A phenylalanine on a loop of the target, a TerD domain-containing protein from a Deltaproteobacteria bacterium, marks the site where the first helix and the C-terminal tail of a 63-residue minibinder both make contact. Around it lie a glycine-rich stretch, a helix bearing both charges, and a second loop.

Target sequence: MRRVATLLFFAFAARGAAESLHTEAAGIRFAVPRDWSRVPAPSDVRAAQYRIPRAAGDGEDGELVLFFFGKGQGGSAEDNLTRWYAQFTRPDGRASRDAATVTSRTVRGLRITAVDLPGTYLGGTPGSAPRPGFRLLAAVVEGEGGPWFFKAVGPSATIGAAKPGFEALLDSLQPHP

Starting binder: MSEEIKEIEVEIDGEPYRFEVRDIDPAQESQLVSRLKRLSEKDKEEFKKNPEKFIQKLLKELP

Predicted structure:
């Protein structure tokens, strides 16, 4: 039964009843959970933008953004991680980097550096009001046609509930010339 | 906190534009310069009209 269910799981994905939708932007293909709705991006550097539905008790939705700056452009994984660390502070005053979980994987020739970072979110713009109880899931994706930058940010419970979908998105990544 | 000012120059339609940016990090610099080199015709007109306002708007949209 369980072994047969695993095979049926792949066969049922072919029916189009999967929990995610396959999509593409900026020369990369990825799968997004069906309940993350695509929204208009405010600029061309945001190749795709999605609303992540809020968890119960949260006052706002999360957002996922795919950024693309052109082939070979946008800075290294280390530089982008350093920038994301600077977008967070901790209530105890310790360095935000010390709260981060960084992982690496390779999927279909794409090198993925991912970060999971909780804290008070300062935003990307200096002077933005601090947002306590926030969490970031982000990834730098390197490879042919890249790099690409995925950033999911929102209230901690919302992003915590979104983490399995974000990890599945990373596992679905595929170059699409 | 260090208040470092960096001068950035880009060429758009054969014309140089020079501006200063405060406390820009290496990722932001790469992202900003790359975007400015790839403006649409509409965005070029907006940039030329008020480069500082355009750059401030763009910086708010970076990762």
């Amino acid at each position: 039964m369980r072994r047969v269910a695993t095979l049926l799981f792949f066969a049922f994905a072919a029916r189009g009843a999967a929990e995610s939708l396959h999509t593409e932007a900026a020369g990369i293909r990825f799968a997004v959970p069906r309940d993350w709705s695509r929204v208009p991006a405010p600029s061309d550097v945001r190749a795709a933008q999605y609303r992540i539905p809020r968890a119960a008790g949260d006052g706002e939705d999360g957002e996922l953004v795919l950024f693309f700056f052109g082939k070979g452009q946008g800075g290294s994984a280390e530089d982008n991680l350093t920038r994301w660390y600077a977008q967070f502070t901790r209530p105890d005053g310790r360095a935000s980097r010390d709260a981060a979980t960084v992982t690496s994987r390779t999927v279909r020739g794409l090198r993925i550096t991912a970060v999971d970072l909780p804290g008070t979110y300062l935003g990307g713009t200096p002077g933005s009001a601090p947002r306590p109880g926030f969490r970031l899931l982000a990834a730098v994706v390197e490879g042919e046609g890249g790099p690409w930058f995925f950033k999911a940010v929102g209230p901690s419970a919302t992003i915590g509930a979104a983490k399995p979908g974000f990890e599945a998105l990373l596992d679905s990544l595929q170059p699409h010339p | 906190m260090s208040e470092e000012i960096k001068e950035i120059e880009v060429e758009i339609d054969g014309e140089p534009y020079r501006f200063e940016v405060r406390d820009i990090d290496p990722a932001q610099e790469s992202q900003l310069v790359s975007r400015l080199k790839r403006l649409s015709e509409k965005d070029k007109e907006e940039f030329k009209k008020n480069p500082e306002k355009f750059i401030q708007k763009l910086l708010k949209e970076l990762p």

All structures and binding outcomes here come from computation, not from experiment. Each step mutates the baseline, meaning the best design so far, and mutations are always in the binder.

## Step 1: D25K

D25K reverses the charge of a loop residue that forms a salt bridge with target R83. The variant comes out behind in the prediction. K25 still lies against R83, but the bridge is gone, and pairing like charges probably explains the loss.

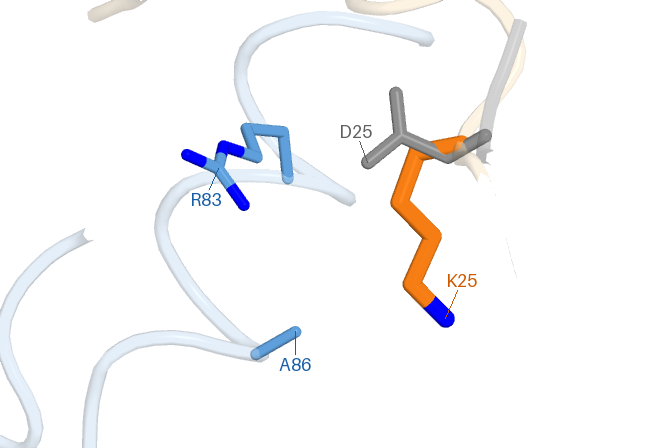
D25K beside target R83 and A86, with the old side chain in gray, the new one in orange and target residues in blue. Here and below, any dashes link polar atoms that lie close in one sampled model; a bond that most other predictions lack is treated as absent in the text.

## Step 2: S30Y and E61Q

S30, in helix 1, hydrogen-bonds to the backbone of target G74 and G75, while E61, in helix 3, bonds to target S43 and R46. With S30Y and E61Q, the prediction falls far behind the baseline. No reliable binding pose emerges. A tyrosine may be too large to sit against the glycines, though this step cannot separate the mutations.

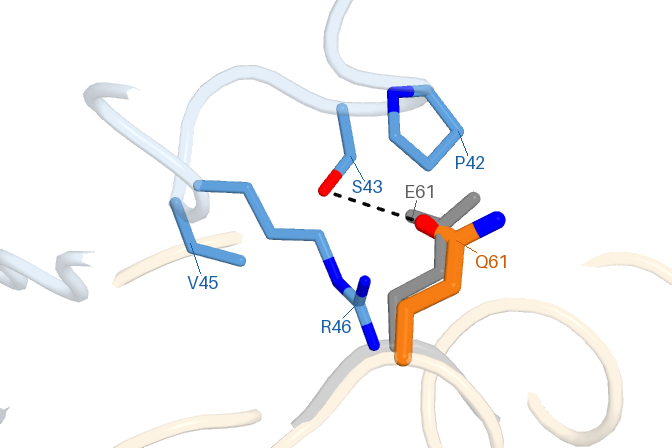
E61Q near target P42, S43, V45 and R46.

## Step 3: Q28H and K60I

Q28H changes a helix 1 residue resting on target R83, and K60I a helix 3 residue that only grazes target R46 and T125. This pair comes out far behind in the prediction. The binder cannot be placed with confidence, leaving no contacts to explain why.

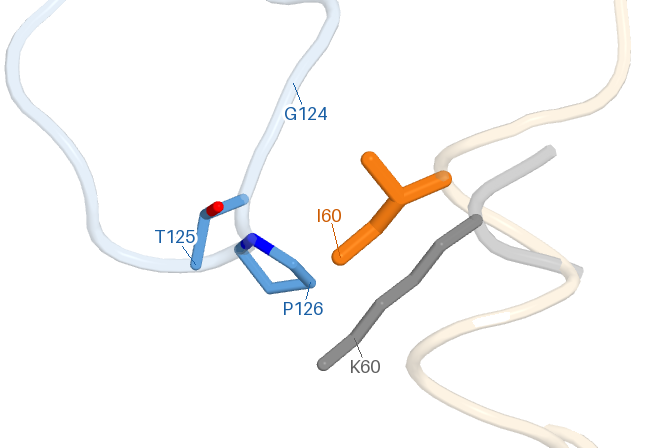
K60I alongside target G124, T125 and P126.

## Step 4: S30A and E61Q

S30A removes the hydroxyl that bonds to target G74 and G75, and E61Q neutralizes the residue beside target S43 and R46. The prediction puts the variant ahead, and it becomes the baseline. A30 just brushes the glycines, while Q61 keeps its hydrogen bonds and settles against S43. Binder A27 gains contact with target R83, and binder P63 with target W84. Neither mutation can claim the gain alone, but since step 2 shares E61Q, tyrosine is the likely problem there.

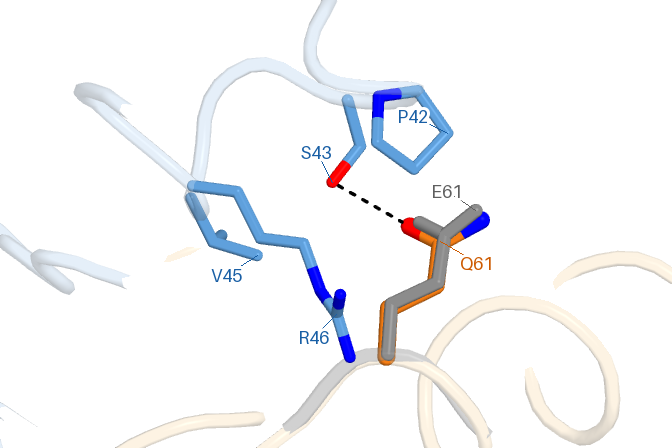
E61Q with target P42, S43, V45 and R46 around it.

## Step 5: R38K and K60F

R38K shortens a helix 1 side chain that hydrogen-bonds to the backbone of target F69, and K60F replaces a lysine now touching target P126. Together they come out behind in the prediction. K38 keeps the bond and F60 lies against both T125 and P126, so the contacts do not account for the decline.

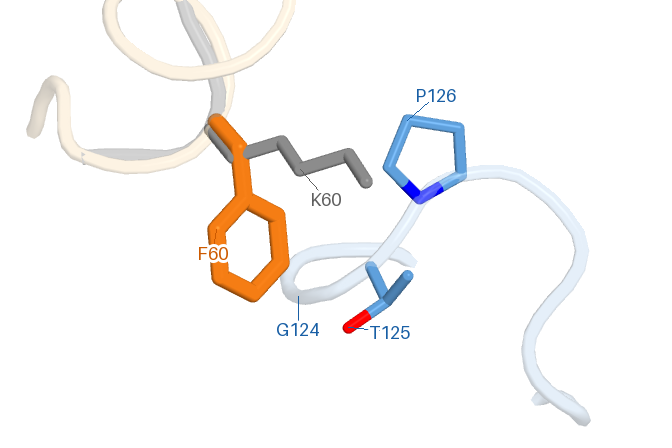
K60F next to target G124, T125 and P126.

## Step 6: R35Q and L62G

R35, in helix 1, forms a salt bridge with target D44 and touches V45, while L62, in the tail, rests on target F69. R35Q with L62G lands far behind in the prediction. Q35 has no lasting contact, and G62 makes a backbone hydrogen bond to target K151. The binder shifts, its P26 and A27 leaving the target helix for the F69 loop. Losing nonpolar contact at both mutated positions plausibly lets it slide.

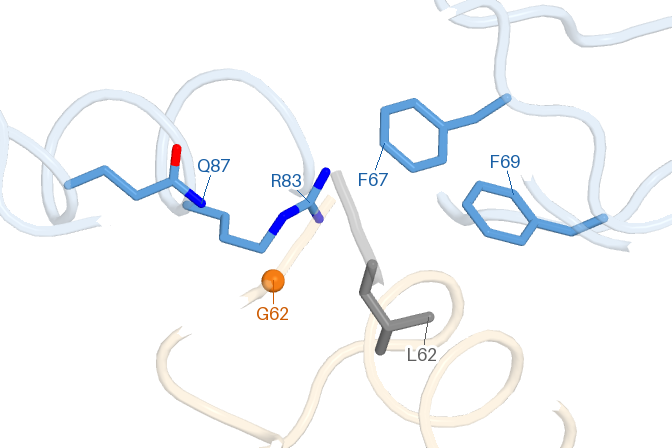
L62G among target F67, F69, R83 and Q87.

## Step 7: S34A

S34A trims a helix 1 serine that bonds to the backbone of target F69 and leans on Q73. This mutation comes out ahead in the prediction and is carried forward. A34 keeps the Q73 contact without the hydrogen bond. Alanine's preference for helices may help, or the bond may not have repaid the cost of taking the hydroxyl out of water.

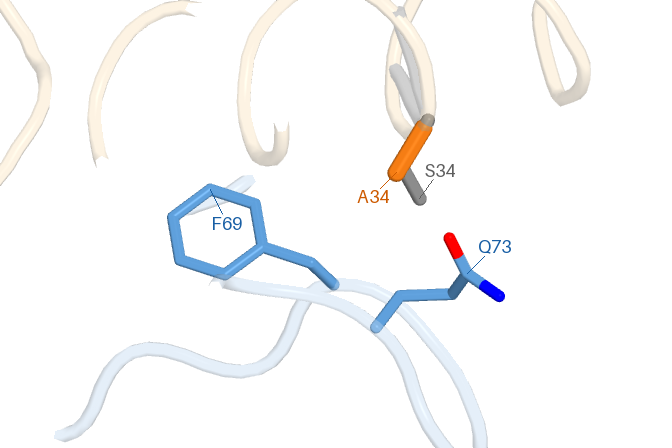
S34A beside target F69 and Q73.

## Step 8: A27E and R35H

A27E puts an acid where helix 1 meets target D79, N80 and R83, and R35H replaces the arginine that reaches target D44 and V45. In the prediction, the result trails far behind. H35 touches both residues without a salt bridge, and E27 sits close to the similarly charged D79. Binder D25 and P26 lose packing on the target helix, and binder R38 trades its hydrogen bond for packing along target F68 to G70. Repulsion from D79 is a plausible cause, though H35 may contribute.

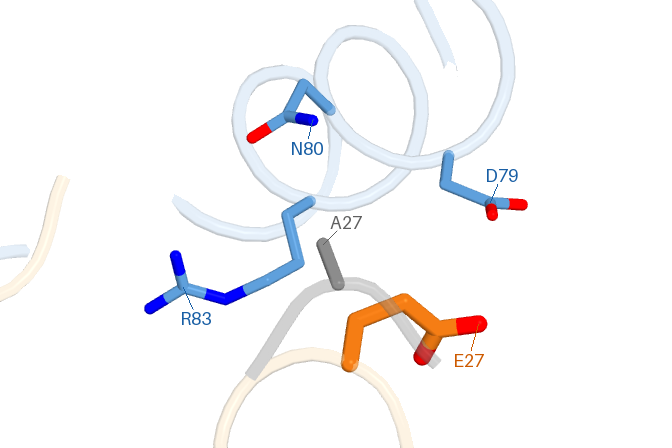
A27E facing target D79, N80 and R83.

## Step 9: R35V and K60E

R35V places a small hydrophobic residue where arginine pairs with target D44 and touches V45, while K60E reverses a charge next to target P126. The variant comes out ahead in the prediction, and both mutations join the baseline. V35 nestles against target V45 and F69, E60 only skims target R46 and T125, and binder P63 loses target W84. Valine may supply a hydrophobic fit that glutamine and histidine lack, although each is tested with a different second mutation.

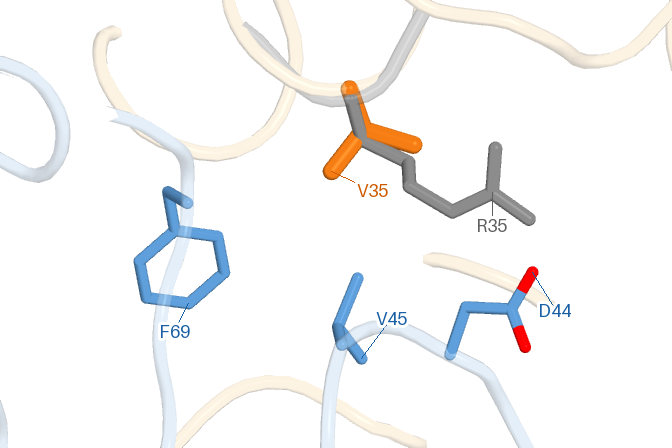
R35V with target D44, V45 and F69.

## Step 10: E7I and L62F

E7I alters a strand 1 residue with no stable target contact, and L62F enlarges the leucine on target F69. The prediction is about level, so the baseline stays. F62 reaches target V45 as well as F69, and binder P63 regains target W84, but the added contact brings no evident benefit.

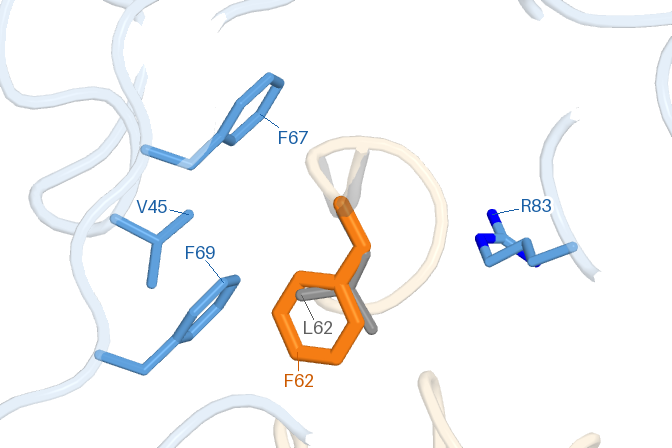
L62F among target V45, F67, F69 and R83.

## Step 11: Q31F and P63D

Q31, in helix 1, lies against target F69 and G74 and hydrogen-bonds to N80 and the G74 backbone. The terminal P63 rests on target F67 and F69, with backbone bonds to R83 and Q87. Making Q31F and P63D leaves the design far behind in the prediction, without a dependable pose. Either could be responsible, as phenylalanine cannot make glutamine's side-chain bonds and aspartate is poorly suited to an aromatic patch.

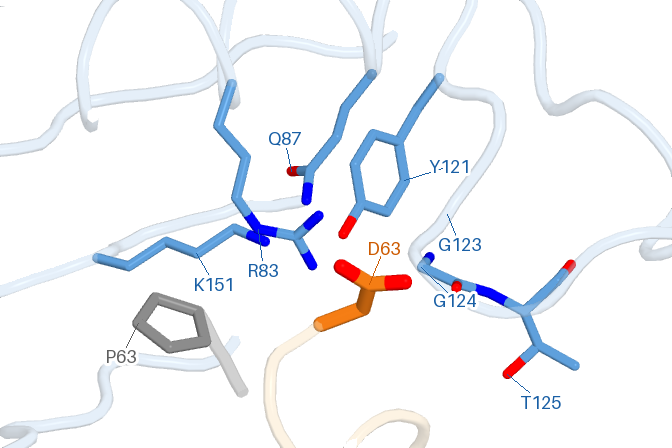
P63D, laid onto the earlier design's pose, near target R83, Q87, Y121 and K151.

## Step 12: F19L

F19L shrinks a strand 2 residue that makes no consistent contact with the target. The variant comes out roughly even in the prediction and is not kept. Binder E60 picks up target P126 and binder P63 picks up target W84, but L19 stays out of the interface, which probably explains the tolerance.

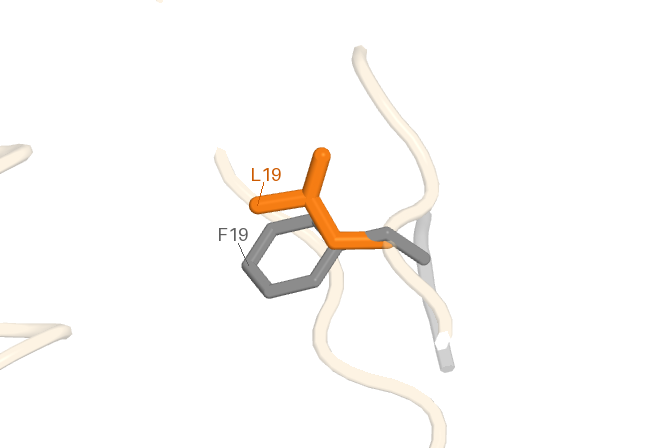
F19L, with no target residue close enough to draw.

## Step 13: A27R and P63Y

A27R lengthens the residue facing target D79, N80 and R83, and P63Y replaces the proline on target F67 and F69. The prediction places this pair far behind and finds no convincing pose. Both side chains are much larger than the originals, so crowding at either position is possible.

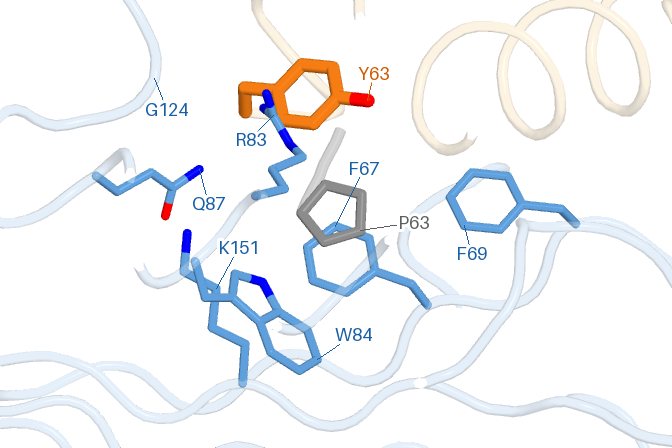
P63Y, laid onto the earlier design's pose, among target F67, F69, R83, W84 and Q87.

## Step 14: N50D

N50D adds a negative charge to a binder loop at a position with no regular target contact. Little changes in the prediction, and the baseline stands. D50 has no steady partner either, consistent with the neutral result.

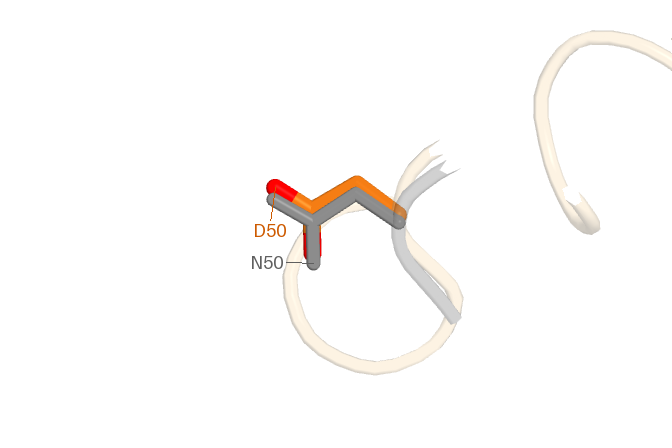
N50D, with no target residue near enough to show.

## Step 15: K37R and L62F

K37R swaps basic residues at a helix 1 position that does not engage the target, and L62F again replaces the leucine on target F69. The two come out about level in the prediction, and neither is adopted. R37 remains unengaged, while the tail gains the same contacts as in step 10. Leucine appears sufficient at position 62.

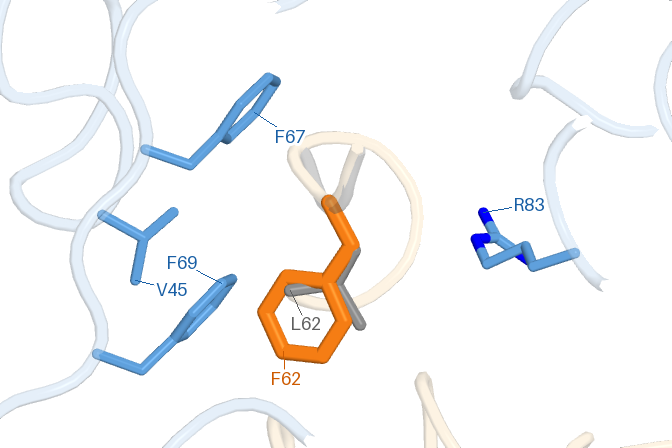
L62F beside target V45, F67, F69 and R83.

## Step 16: E7I and E60K

E7I revisits the strand position outside the interface, and E60K restores lysine where glutamate grazes target R46 and T125. The prediction is close to a tie, leaving the baseline in place. I7 makes no lasting contact, and K60 touches T125. The charge at position 60 seems to matter little, which points to R35V as the likely source of the gain in step 9.

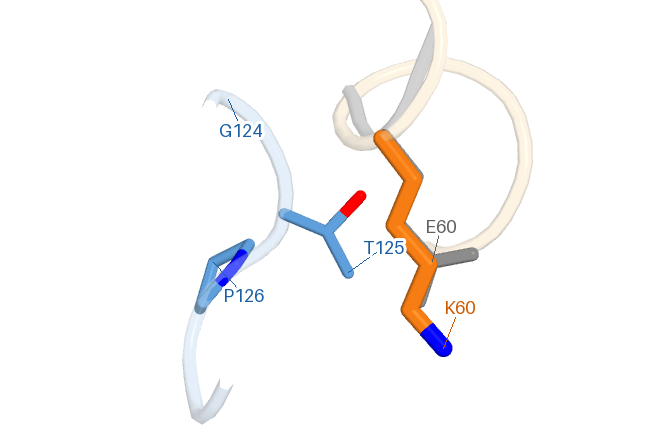
E60K near target G124, T125 and P126.

## Step 17: A27V and P63G

A27V adds a branched side chain against target D79, N80 and R83, while P63G removes the ring lying on target F67 and F69. This variant comes out far behind in the prediction. V27 loses N80, and binder P26 loses D79. G63 makes backbone bonds to target W84, Q87 and K151 but no longer covers the phenylalanines, and new packing by binder A34, R38 and L62 does not compensate. Crowding at 27, lost proline packing or a looser tail could each contribute.

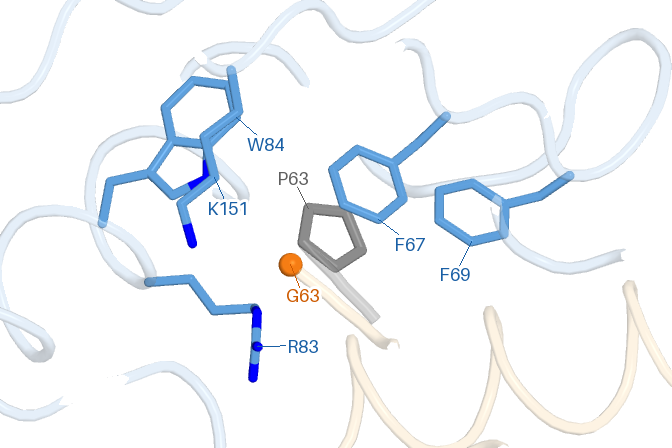
P63G among target F67, F69, R83, W84 and K151.

## Step 18: Q28E and Q61M

Q28E puts a charge on a residue touching target R83, and Q61M replaces a glutamine that lies against target P42 and S43 and bonds to R46. The design comes out on a par with the baseline in the prediction and is not retained. E28 gains a salt bridge with R83, while M61 keeps the packing and backbone bond but loses the side-chain bond to R46. The effects may cancel, or both may be small.

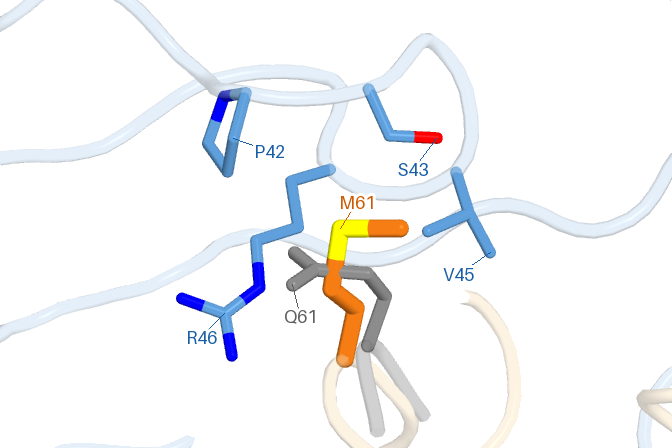
Q61M beside target P42, S43, V45 and R46.

## The final design

The best design is the baseline set in step 9, carrying S30A, S34A, R35V, K60E and E61Q. It comes out far ahead of the start in the prediction, and its interface is modelled with confidence.

Final binder: MSEEIKEIEVEIDGEPYRFEVRDIDPAQEAQLVAVLKRLSEKDKEEFKKNPEKFIQKLLEQLP

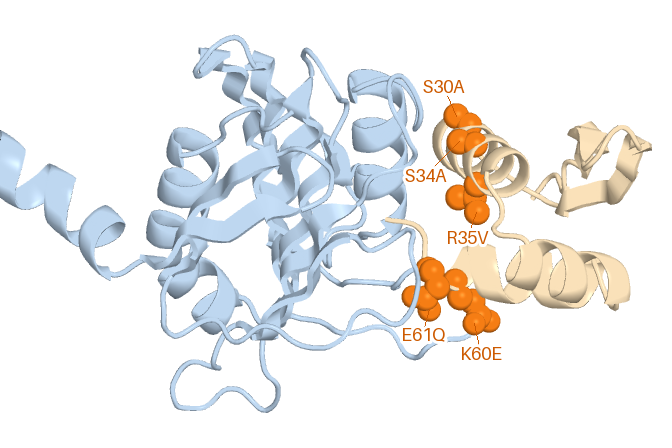
The whole final complex, with the target in pale blue, the binder in pale orange and side chains that differ from the start as orange spheres.

## What this target wants

The predictions favor hydrophobic cover over target V45, F67 and F69, supplied by binder V35, L62 and P63. Position 35 does not need a salt bridge to target D44, and position 62 accepts leucine or phenylalanine. Along target Q73 to G75, alanines at binder positions 30 and 34 are favored, with Q31 between them providing hydrogen bonds. Against the target helix, the preferred arrangement is an acid at 25 to pair with R83, followed by compact P26 and A27. Binder Q28 also rests on R83 and Q61 meets target P42, S43 and R46, with glutamate and methionine tolerated together in their places.

The predictions argue against lysine at 25 and bulk at 30. Larger residues at 27, glycine at 62, and replacement of Q31 or P63 also look best avoided, although that evidence comes entirely from paired mutations.